# Minibinder design against ThiS

ThiS is a small sulfur-carrier protein of thiamine biosynthesis, here from an Acidobacteriota bacterium.

Target sequence: MKLEINGEEKSFEWPLTLLSLIEQMGLKPDRVAVELNREIVSRDRWAQTNLADGDRLEIVHFVGGGRNSCSASSAANLDFPPGTPLVTSEIH

Starting binder, 91 residues: PSEEEIILARMEEVRDNPNSTRYKFAFMYALSEFVKGVVLSRGSEEFEKRKKMLIRILNKAKKLGLSEGLIKTAVDLGIPLAKDIIDKLNQ

The site combined nonpolar target residues (A33, I40, V60, F62) with charged neighbors (D30, R31, E35, D44, E58), and the binder met it mainly with helices 2 and 4. All structures and outcomes here were computed, not measured. Each design was built from the incumbent, the best binder so far. Residues belong to the binder unless marked as the target's.

## The edges of the interface

R22→E/D76→E changed an arginine that lay against target L78 and an aspartate that grazed target D30 and R43. Together, the changes had essentially no effect on predicted binding, and the incumbent stayed. E22 found no steady partner and E76 sat near the like charge of target D44, though F25 reached target A33 as the pose shifted.

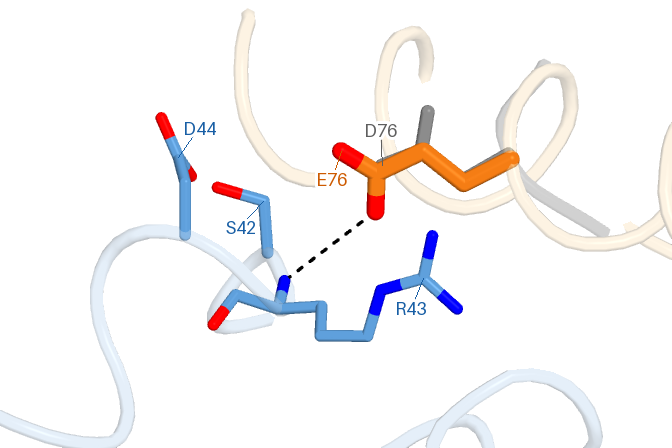
D76→E near target S42, R43 and D44, with the old side chain gray, the new one orange and target residues blue. In every panel, a dashed line is a polar contact in that particular model; some don't hold up in repeat predictions, and the text doesn't count them.

R22→V/P80→Y replaced the same arginine and a proline with no steady target contact. This variant was the weaker binder in the prediction. V22 lost the contact, Y80 rested on target D30, and a shifted pose brought K88 near target R31. Repulsion between those positive charges may have contributed.

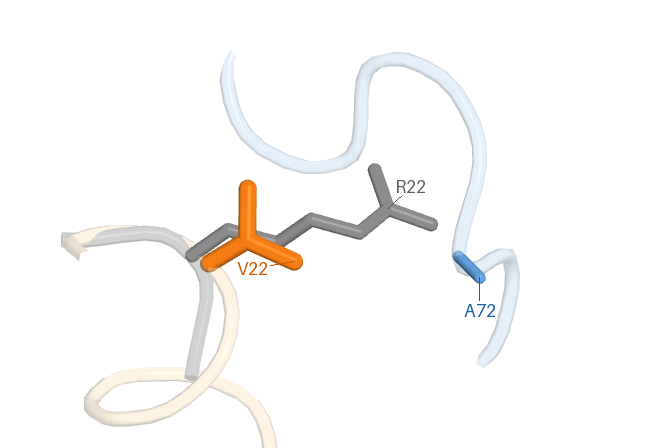
R22→V near target A72, with the old binder laid onto the new pose.

E3→L/G69→S changed a helix 1 residue with no lasting target contact and a glycine that brushed target I40 and S42. This binder was predicted to outbind the incumbent and replaced it. L3 made no contact and S69 added only a light touch on target R45, but F25 settled onto target A33 and E35. Replacing glycine may have steadied helix 4, although neither change was tested alone.

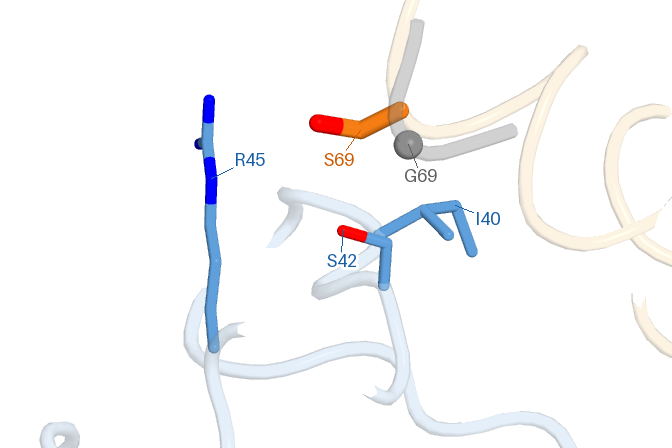
G69→S beside target I40, S42 and R45.

## Along helices 2 and 4

I6→Q/M28→N altered a noncontacting isoleucine and the methionine lying on target A33 and I40. The pair severely impaired predicted binding, and no reliable pose emerged. A short, polar asparagine would probably cover that nonpolar surface poorly, though Q6 could also have disturbed the binder's fold.

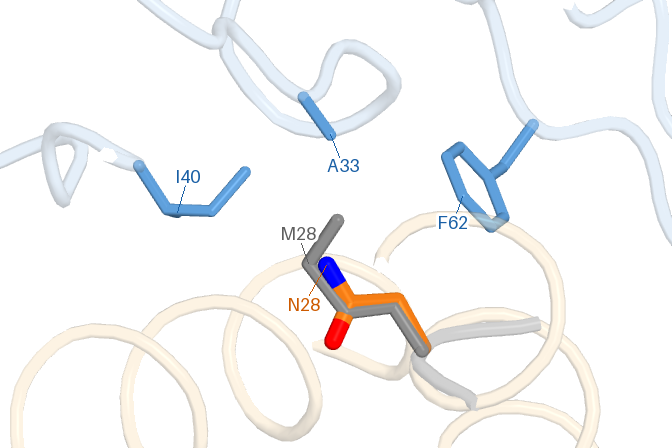
M28→N with target A33, I40 and F62, the variant overlaid on the earlier pose.

L77→I/P80→S changed a leucine touching target R31, V32 and F62, along with the noncontacting proline. The variant was computed to be the stronger binder and became the incumbent. I77 traded target V32 for A33, S80 hydrogen-bonded to the backbone of target D30, and L81 reached target R31, while A26 left target F80. Removing a proline from helix 4 may have helped seat it.

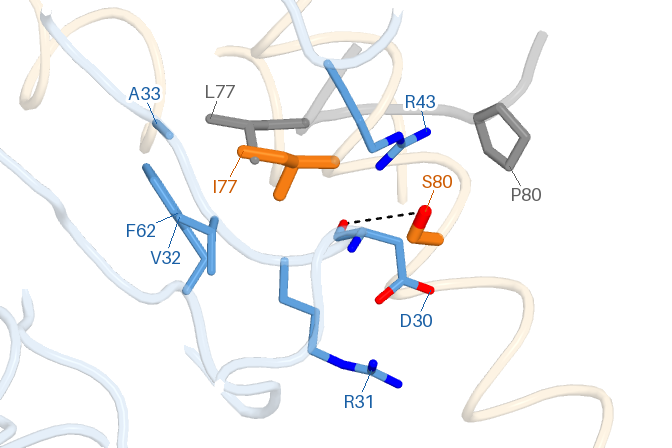
L77→I/P80→S among target D30, R31, V32, A33, R43 and F62.

T21→P/R22→E removed a threonine that hydrogen-bonded to target E35 and touched target E58, plus the arginine, now against target D79 and P81. This binder underperformed the incumbent in the model. P21 kept only target E58, E22 had no partner, and F25 slipped off target E35 and F62. Since E22 had appeared earlier in a neutral design, proline, which cannot donate a hydrogen bond, was the likelier cause.

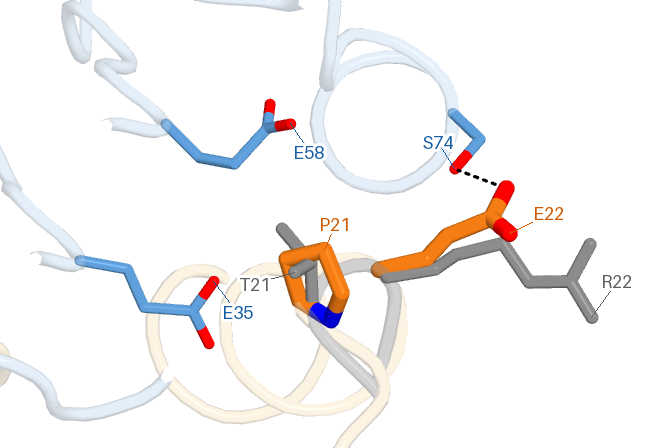
T21→P/R22→E with target E35, E58 and S74, the old binder laid onto the new pose.

Y29→M/L81→M replaced a tyrosine on target F62, P85 and V87 and a leucine on target R31 and G64. The changes improved predicted binding and were carried forward. M29 held only target F62, and M81 kept the leucine's partners. Flexible methionines may have fitted the shifted pose better, but the contacts did not explain the gain.

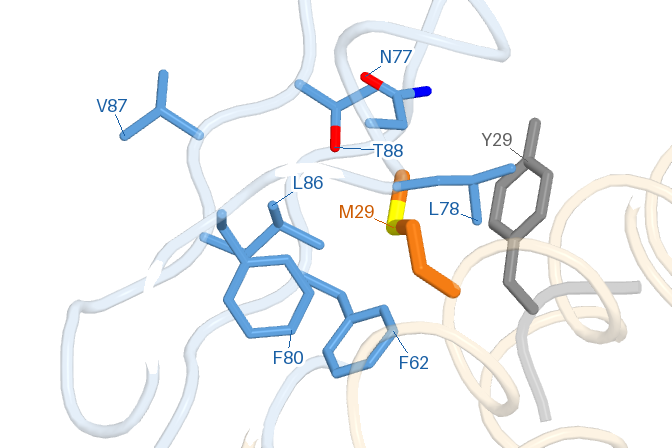
Y29→M with target F62 and nearby residues including L78, F80 and V87.

## The salt bridge to target E35

P1→A/K24→E changed the noncontacting first residue and the lysine that formed a salt bridge with target E35 and a hydrogen bond to the backbone of target R38. The variant was predicted to be a far weaker binder, with no dependable pose. Glutamate could make neither interaction and would be expected to repel target E35.

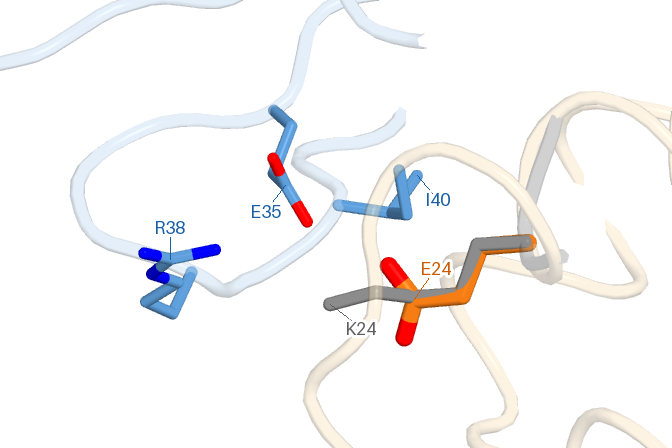
K24→E with target E35, R38 and I40, the variant overlaid on the earlier pose.

K24→R/I77→S changed that lysine and the isoleucine now resting on target A33 and F62. In the prediction, this binder fell far short of the incumbent and adopted a different pose. R24 kept the salt bridge but lost the backbone hydrogen bond, and S77 touched only target F62. Either loss could have mattered, but keeping the positive charge was not enough here.

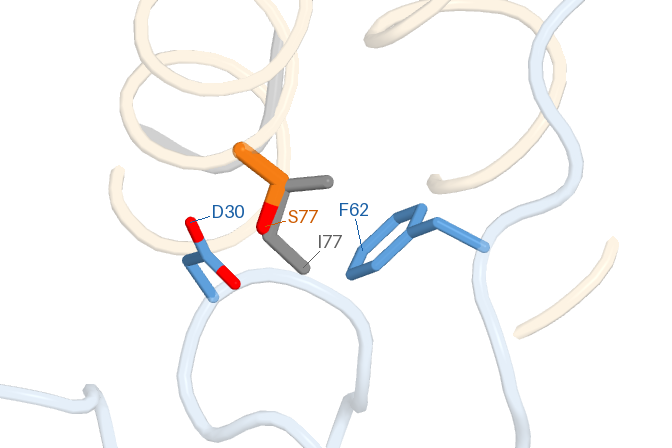
I77→S with target D30 and F62, the old binder laid onto the new pose.

K24→E/A30→I paired the charge reversal at the bridging lysine with a change to an alanine that had no steady target contact. These changes greatly weakened predicted binding and left the pose uncertain. The same result with two different companion changes pointed to E24 as the cause.

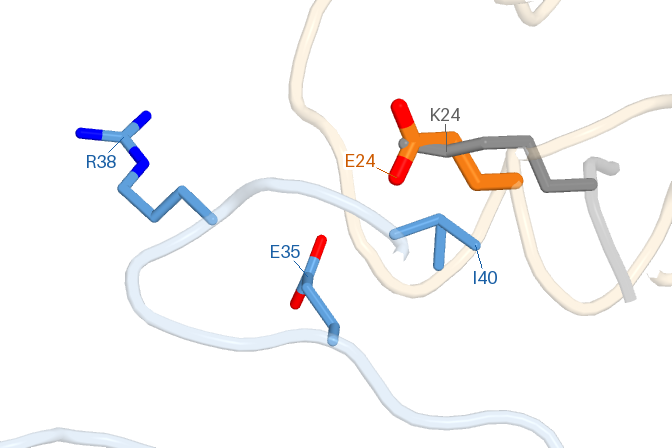
K24→E beside target E35, R38 and I40.

## The nonpolar patch and its surroundings

F25→Y/S69→N changed the phenylalanine spanning target A33, E35, I40, E58, V60 and F62, and the serine skimming target I40, S42 and R45. The variant was modelled as the weaker binder. Y25 hydrogen-bonded to the backbone of target A33, E35 and E58 but no longer packed against the two glutamates, and N69 leaned on target S42. The new bonds may not have repaid the cost of burying a hydroxyl.

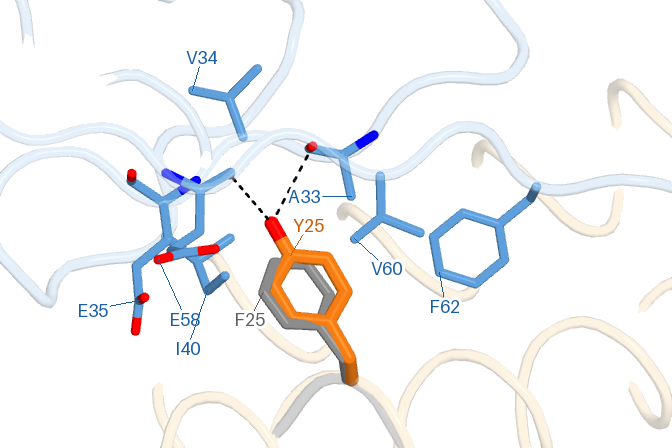
F25→Y among target A33, E35, I40, E58, V60 and F62, the old binder laid onto the new pose.

P1→G/M28→Y changed the first residue and the methionine, which by now covered target A33, I40 and F62. This binder was predicted to trail the incumbent badly, and no convincing pose was found. Tyrosine was probably too bulky and rigid. Taken with the asparagine design, this suggested a need for a flexible nonpolar chain of moderate size.

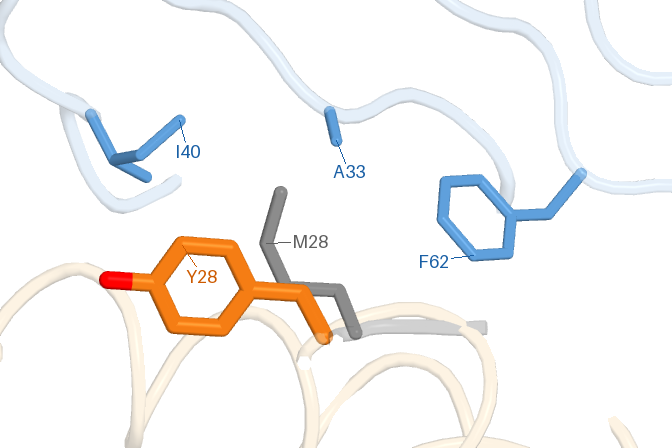
M28→Y with target A33, I40 and F62, the variant overlaid on the earlier pose.

R42→I/M81→L changed a noncontacting loop arginine and the methionine on target R31 and G64. The pair left predicted binding about the same and was not kept. I42 made no contact, and L81 only grazed target F62, V63, G64 and V87. New contacts from R10 to target P81 and P82, and from T21 to target L78, may have offset the looser packing.

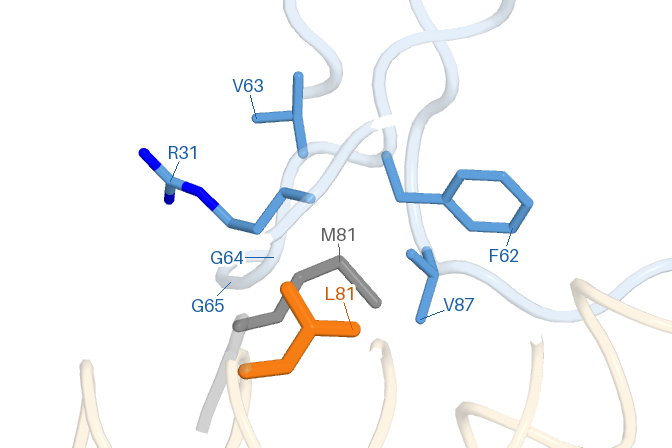
M81→L near target R31, F62, V63, G64, G65 and V87.

F25→Y/L40→E changed the central phenylalanine and a leucine with no steady target contact. The variant was computed to bind more weakly than the incumbent. Y25 made the same backbone hydrogen bonds as before, E40 found no partner, and R22 reached target D79. Two setbacks with tyrosine suggested that this spot preferred a purely nonpolar ring.

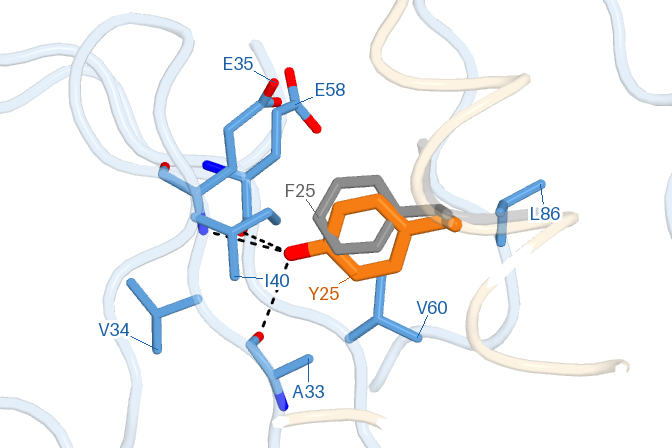
F25→Y with target residues including A33, E35, I40, E58 and V60.

D76→N/I77→K changed an aspartate just brushing target R43 and the isoleucine on target A33 and F62. This binder greatly underperformed the incumbent in the prediction, with no trustworthy pose. Lysine would put a charge on nonpolar surface, near the positive target R31. As with serine, losing the nonpolar side chain at 77 was a plausible cause, though N76 could have contributed.

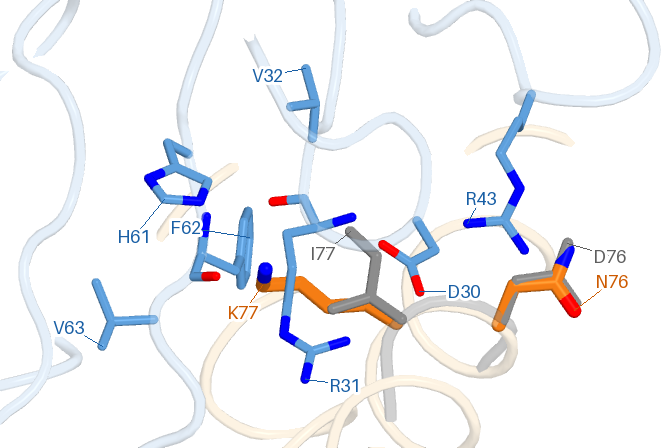
D76→N/I77→K near target D30, R31, R43 and F62, the variant overlaid on the earlier pose.

F25→W/L70→F enlarged the central phenylalanine and a leucine lying on target I40. The changes sharply impaired predicted binding. F70 still touched target I40, but W25 lost target E58 and F62, and T21 lost its hold on target E35 and E58. The larger rings probably pushed helix 2 out of place.

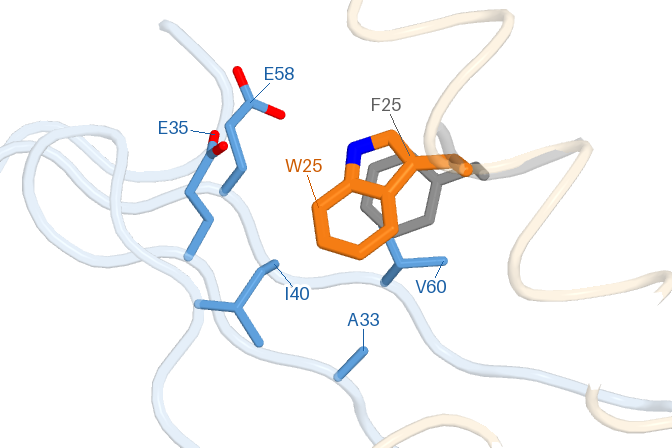
F25→W among target A33, E35, I40, E58 and V60, the old binder laid onto the new pose.

A30→F/L40→N changed two helix 2 residues without steady target contacts. The variant was the weaker binder by prediction. Neither new residue reached the target, but the pose shifted, with K72 gaining target D44 and M81 losing target G64. The effect was presumably indirect, perhaps through the binder's own packing.

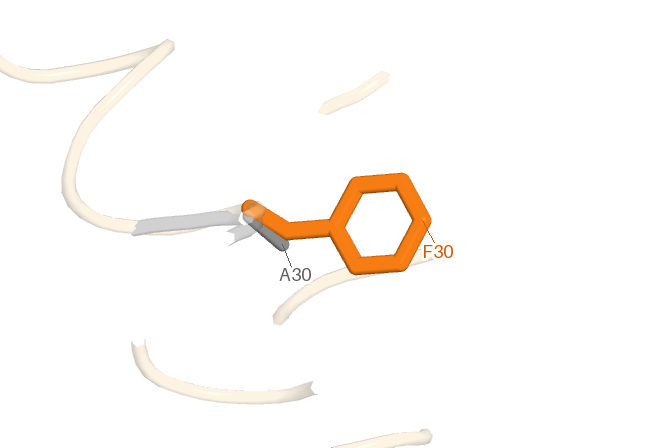
A30→F, with the old binder laid onto the new pose and no target residue close enough to draw.

## The interface as a whole

The best design carried E3→L/Y29→M/G69→S/L77→I/P80→S/L81→M. It was predicted to bind far better than the starting binder, with a confidently modelled interface.

Final sequence: PSLEEIILARMEEVRDNPNSTRYKFAFMMALSEFVKGVVLSRGSEEFEKRKKMLIRILNKAKKLGLSESLIKTAVDIGISMAKDIIDKLNQ

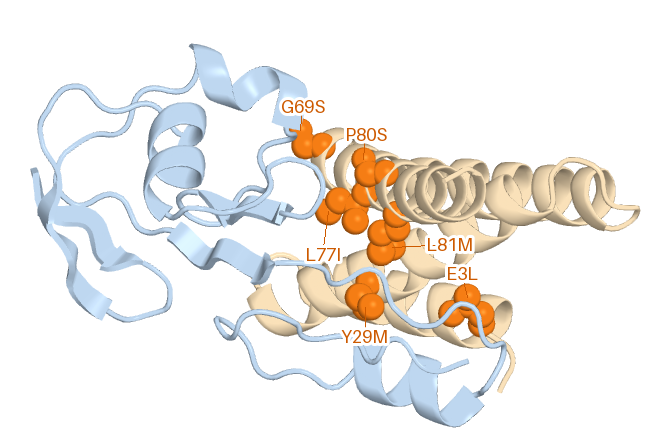
The final complex, with the target pale blue, the binder pale orange and side chains that differ from the start as orange spheres.

The predictions favored a close-fitting nonpolar center on target A33, I40, V60 and F62: phenylalanine at 25, methionine at 28 and isoleucine at 77, flanked by M29, L70 and T73. At one edge they favored lysine at 24 and the hydrogen-bonding threonine at 21, both engaging target E35. At the other, a small polar S80 lay on target D30, while M81 and a salt bridge from D84 held target R31.

Changes came in pairs, so individual roles remained inferences. The predictions argued against a negative charge at 24, proline at 21, polar or charged residues at 28 and 77, and tyrosine or bulkier rings at 25 and 28. Extra hydrogen bonds did not appear to make up for a disturbed nonpolar fit, and even residues away from the target were not always safe to change.